A phenylalanine on a loop of the target, an MmcQ-like protein from Actinomycetota, meets both helices of a 63-residue minibinder. The structures and outcomes that follow are computed predictions, plausible but never checked by measurement.

Target: MTRDLLVQICLEQPEAIEDFPFGEHVSVFKVGGKMFALLPFGSDVVSVTVKCDPGKAESLRQKYSAVRASNFHKKHWNRVFLDGSIPLKEIQEWIEDSYDLVVDNLPKTLRSRLQQEIRDLGD

Starting binder: NDELEEAKEMLEILKDYLEDLIETYRRKPKGSPEGIELLRIIIRIIRNIIKLEKKIEELEKNQ

Structure prediction before any mutation:
Amino acid sequence: MTRDLLVQICLEQPEAIEDFPFGEHVSVFKVGGKMFALLPFGSDVVSVTVKCDPGKAESLRQKYSAVRASNFHKKHWNRVFLDGSIPLKEIQEWIEDSYDLVVDNLPKTLRSRLQQEIRDLGD
Amino acid sequence: NDELEEAKEMLEILKDYLEDLIETYRRKPKGSPEGIELLRIIIRIIRNIIKLEKKIEELEKNQ
């Protein structure tokens, strides 16, 4: 699995944007100005950092050796390494879950608009 | 404050990325083109960490 496929998955989310606040070697994916995924370059193994509810985040880290805590922020973010041990379908679901979590915490007006846009796309 | 919390989250994620980059750099042959390019990225990430730390200090001061 390549970094390009993860970029595609992130950008398929409604109103997701790709930003490069730290230079071309790290993609930050945002919705409503808030980050839901980070895709670094330069490491030996492709990884993606995603937001996750703390209880679920801990469960996933216990289940998968390729899911690791942040060294600096353990509660809400998981680092997922694409070492071949985790099916892409699950990683895609976790990116989608991260996106949904971020949208759920956006201000009400923006949250409602994005939820309507999601419904309209489902037509 | 949303701006302060956002800066703190980004700082922590950049520090993780920096550790990954340093670990990757250490595995490259000394003086290799790949190692030199990684060092350039590491320096850029360190500069962004410093900028974020200063931004956080200013945001905390203005509370």

That phenylalanine is target F22. Each mutant is compared with the reference, the best design so far, and its mutations carry forward only if it becomes the new reference.

## E12->K + Y17->R + E19->G

Problem: Binder E12 and E19 rest against target F72, and E19 hydrogen-bonds to N71. Binder Y17 touches target V26 and P40 and bonds to the backbone of H25 and F41. How would predicted affinity compare after E12->K + Y17->R + E19->G?

Solution: Far lower. The mutant cannot be placed reliably on the target. Losing the aromatic ring could hurt, as could a helix-loosening glycine, but the effects cannot be separated.

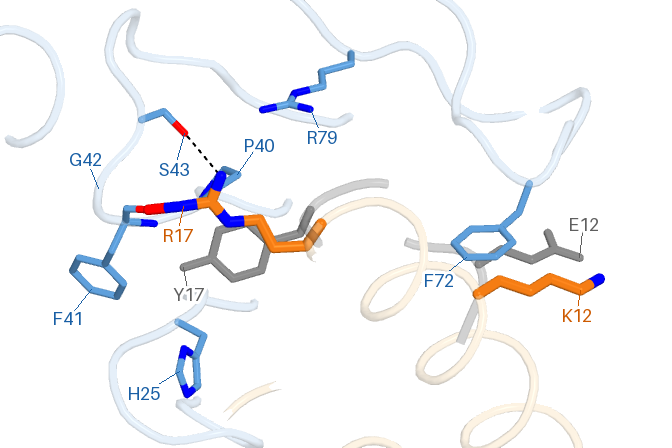
Y17->R and E12->K near target H25, P40 and F72, with old side chains gray, new ones orange and target residues blue. Dashes in these pictures mark polar contacts in a single prediction; a bond that most other predictions lack is treated as absent in the text.

## D2->A + E9->D + E19->R

Problem: Binder D2 grazes target K34, binder E9 brushes target K51 and W77, and binder E19 contacts target N71 and F72. Is D2->A + E9->D + E19->R predicted to bind more strongly or more weakly?

Solution: More strongly, making it the new reference. D9 hydrogen-bonds to target N71 and W77, A2 stays peripheral, and R19 has no lasting partner. Binder E6 also gains target M35, and binder D16 trades hydrogen bonds for a salt bridge to target R79. The shorter acid may fit better, though it cannot take sole credit.

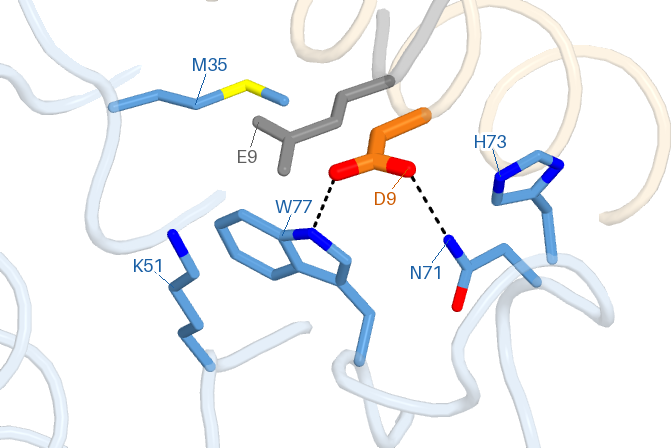
E9->D beside target K51, N71 and W77.

## E12->F

Problem: Binder E12 now lies against target N71 and H73. What is the expected binding outcome of E12->F?

Solution: A reduction. The ring touches the same pair, which suggests that these polar neighbours prefer an acid to a hydrophobic group.

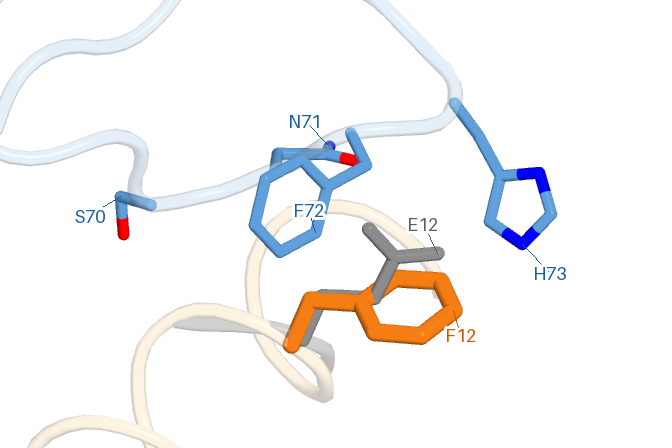
E12->F beside target N71, F72 and H73.

## D16->E

Problem: Binder D16 forms a salt bridge with target R79. Does D16->E favour or disfavour modelled binding?

Solution: Neither. Glutamate keeps the bridge, so the flexible arginine can probably accommodate either length of acid.

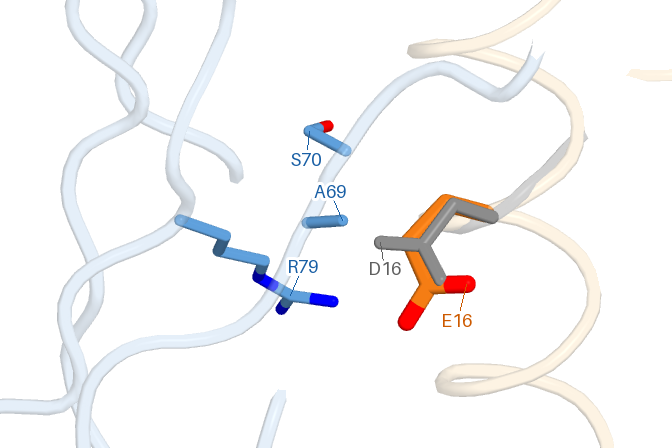
D16->E near target S70 and R79.

## M10->W

Problem: Binder M10 nestles against target F22 and M35. Would M10->W make a better or a worse predicted binder?

Solution: A worse one. Tryptophan additionally reaches target V28 and L38, but binder E6 loses its packing on target K34 and M35 and its backbone hydrogen bond. The bulky ring may wedge this end of the helix away.

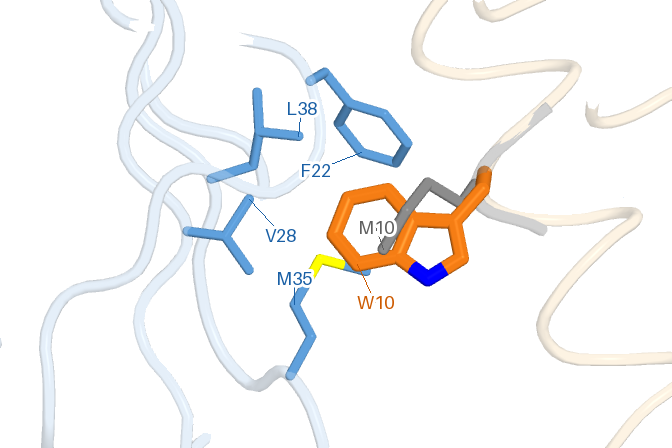
M10->W among target F22, V28, M35 and L38.

## E12->R

Problem: Imagine reversing the charge of binder E12, beside target N71 and H73, with E12->R. How would computed affinity compare?

Solution: It is lower. Arginine keeps both neighbours, while binder D9 stops leaning on target W77. Along with the phenylalanine result, this suggests that the loop, which also carries target K74, prefers a negative charge.

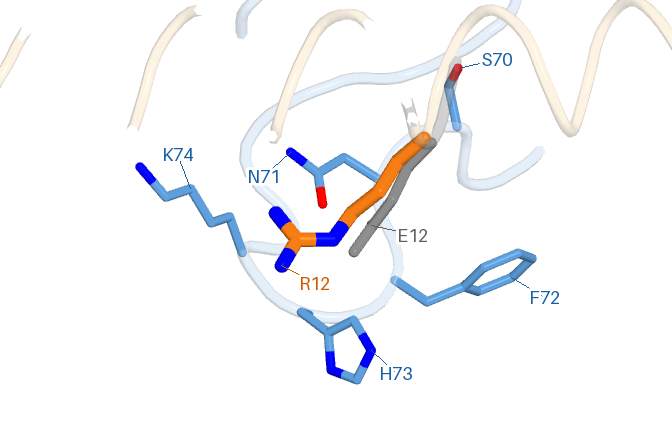
E12->R near target N71, H73 and K74.

## E6->S

Problem: Binder E6 lies along target K34 and M35, pairing with the lysine's charge and hydrogen-bonding to the methionine's backbone. Is E6->S expected to bind more strongly or more weakly?

Solution: More weakly. Serine makes no persistent contact, probably because it is too short to span the gap.

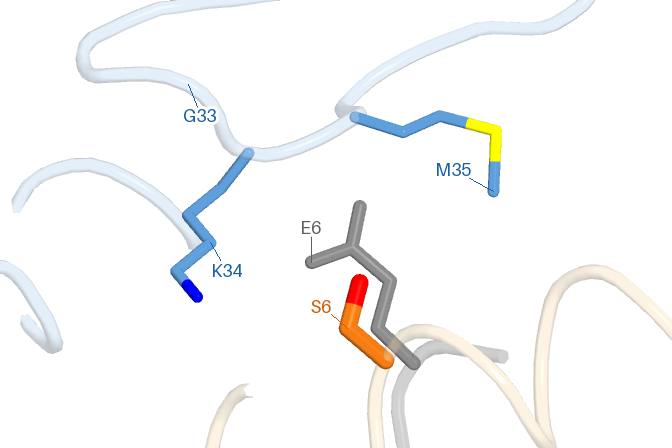
E6->S opposite target G33, K34 and M35.

## L14->F

Problem: Binder L14 touches target F22. What does L14->F do to predicted binding?

Solution: There is no meaningful shift. The ring keeps target F22 and adds V26, but extra hydrophobic contact here appears to be worth little.

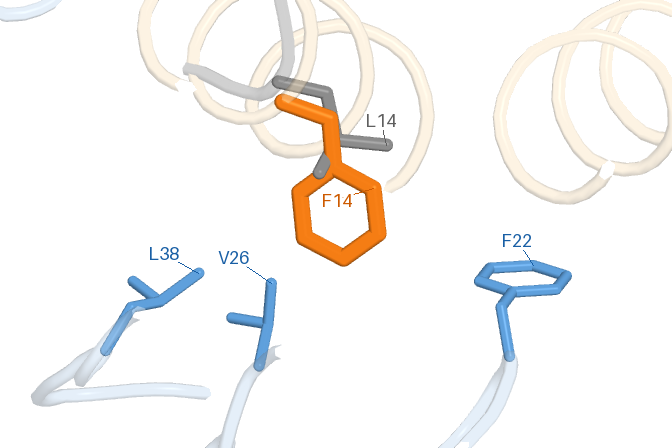
L14->F near target F22, V26 and L38.

## L14->S

Problem: L14->S puts a small polar residue in place of that same binder leucine next to target F22. Does this favour or disfavour computed binding?

Solution: It does neither. Serine still touches F22, while binder D9 gains a salt bridge to target K74 and binder M10 reaches target L38. Since both larger and smaller residues are tolerated, position 14 probably contributes little.

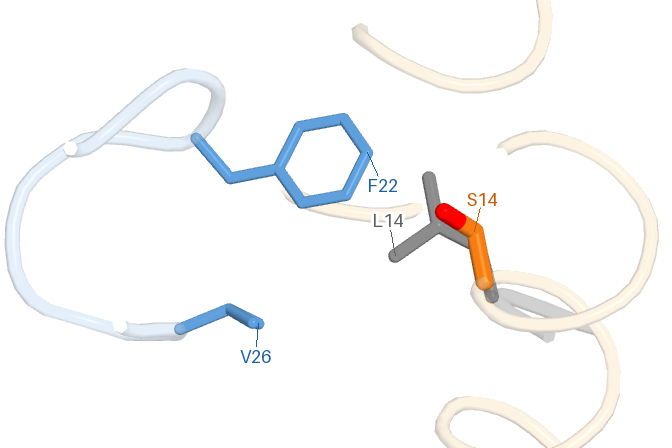
L14->S near target F22 and V26.

## D9->E + D20->E

Problem: Binder D9 bonds to target N71 and W77, while binder D20 bonds to target S43 and pairs with R79. Is the binder predicted to be better or worse with D9->E + D20->E?

Solution: Worse. E20 keeps both partners and adds target F81, but E9 retains only the hydrogen bond to W77. Binder E6 and M10 also lose packing against target M35. The longer acid at position 9 is a likely culprit, though it is not tested alone.

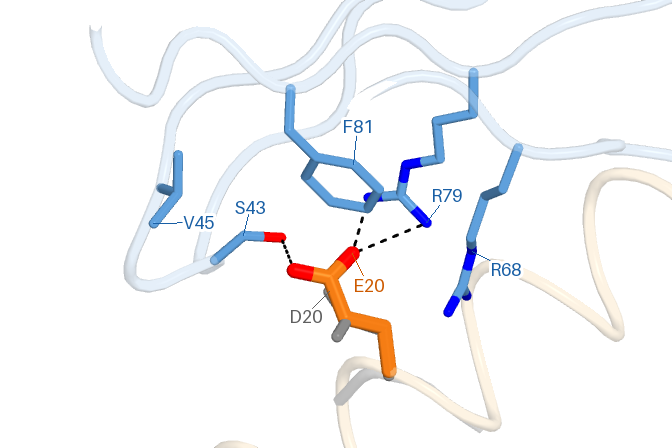
D20->E near target S43, R79 and F81.

## D20->Q

Problem: Suppose the only change is D20->Q, neutralising the binder acid that meets target S43 and R79. Where would predicted affinity stand?

Solution: Below the reference. Glutamine hydrogen-bonds to target R79 and touches F81, but the salt bridge and the bond to S43 are gone. A neutral amide seems a poor substitute for the charge.

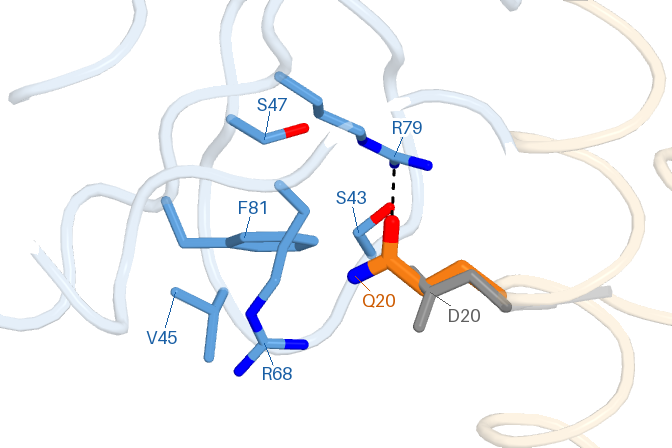
D20->Q near target S43, R68, R79 and F81.

## I45->Y

Problem: Binder I45, on the second helix, only skims target V26. Is I45->Y modelled as a stronger or a weaker binder?

Solution: Stronger, and it becomes the reference. Tyrosine settles against target V26 and hydrogen-bonds to the backbone of H25. Its long ring and polar tip probably bridge a gap that isoleucine leaves open. The salt bridge from binder E6 to target K34 disappears, suggesting that this particular pair is dispensable.

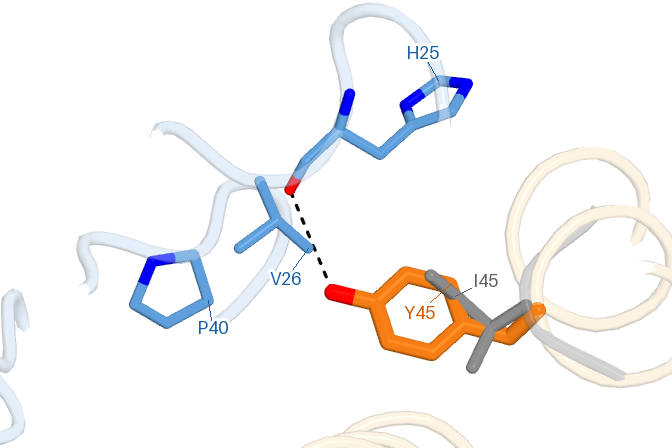
I45->Y beside target H25, V26 and P40.

## E6->Y + Y17->F + T24->Q

Problem: Binder E6 holds target K34 and M35. Binder Y17 sits among target V26, L38, P40 and R79 and hydrogen-bonds to T49, while binder T24 hardly reaches target G42 and D44. What is the computed outcome of E6->Y + Y17->F + T24->Q?

Solution: A large reduction in predicted binding. Y6 keeps only packing on target M35, and F17 stays in place without the hydroxyl that bonded to T49. Q24 gains target S43 and a backbone bond to D44. The hydrogen bonds lost at positions 6 and 17 may outweigh that gain, but their shares are unknown.

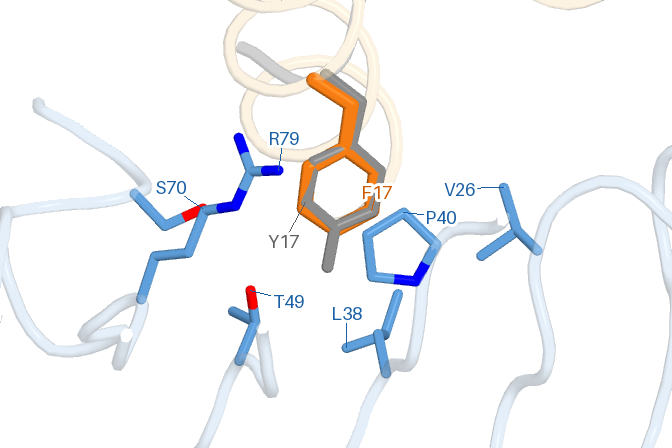
Y17->F among target V26, L38, P40, T49 and R79.

## M10->A

Problem: M10->A trims the binder methionine lying against target F22 and M35 to a methyl group. Is binding expected to be favoured or disfavoured?

Solution: Favoured, so the mutation joins the reference. Alanine still touches both residues and adds no new partner. Given the setback with tryptophan, a small side chain may simply let the helix sit more comfortably.

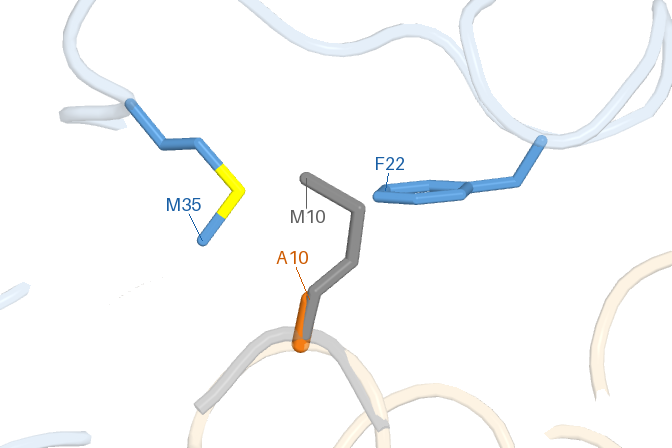
M10->A beside target F22 and M35.

## E12->D

Problem: In this reference, binder E12 leans on target F72. Does E12->D give a better or a worse predicted binder?

Solution: Neither; it stays comparable, and E12 remains. Aspartate touches target N71 instead. This fits the idea that negative charge matters more here than exact reach.

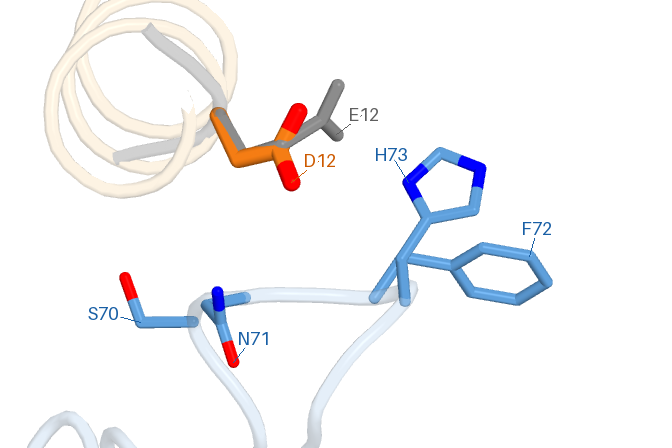
E12->D beside target N71, F72 and H73.

## L21->F + R44->S

Problem: Binder L21 rests on target G42, and binder R44, on the second helix, forms a salt bridge with target E24. How would modelled affinity compare after L21->F + R44->S?

Solution: It is higher, and both mutations are kept. F21 covers target G42 and S43, while S44 gives up the bridge and scarcely meets target H25. Binder D20 loses target S43, and binder Y45 loses target V26. A flat ring may suit the exposed backbone around a glycine, but neither mutation is tested separately.

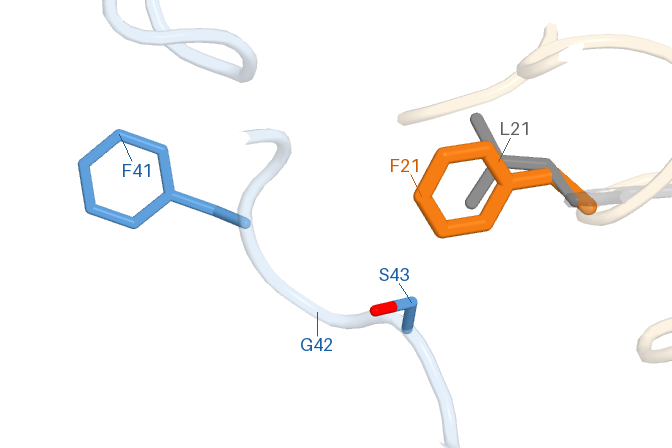
L21->F beside target F41, G42 and S43.

## What this target wants

The best design carries D2->A + E9->D + M10->A + E19->R + L21->F + R44->S + I45->Y. It is predicted to bind far better than the starting design, with a confidently modelled interface.

Final binder: NAELEEAKDALEILKDYLRDFIETYRRKPKGSPEGIELLRIIISYIRNIIKLEKKIEELEKNQ

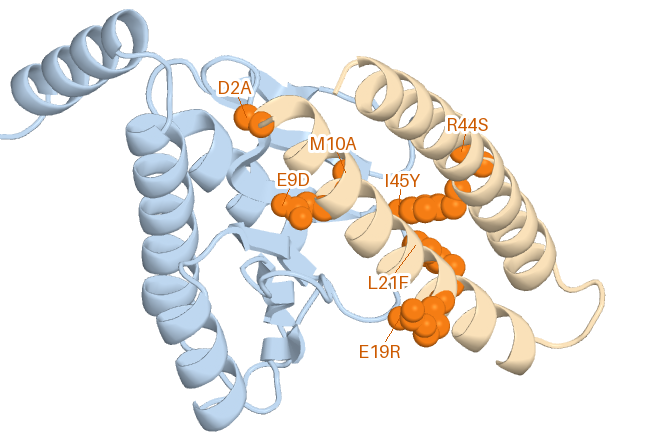
The final complex, with the target pale blue, the binder pale orange and the changed side chains as orange spheres.

The predictions favour a first helix with a hydrophobic centre flanked by acids. In the centre, binder I13 meets target L38 and W77, and binder Y17 lies against target V26 and P40 while bonding to T49. Among the acids, position 6 needs the reach to meet the backbone of target M35, and aspartate appears best suited at 9, facing target N71 and W77. Either acid serves at 12 and 16, and binder D20 pairs with target R68 and R79.

Near target F22, the predictions prefer alanine at binder position 10 and are indifferent to the residues tried at 14. They favour tyrosine at 45 to reach the backbone of target H25, and phenylalanine at 21 together with serine at 44. They argue against tryptophan at 10, serine at 6, removing the negative charge at 12 or 20 and, less certainly, replacing binder Y17.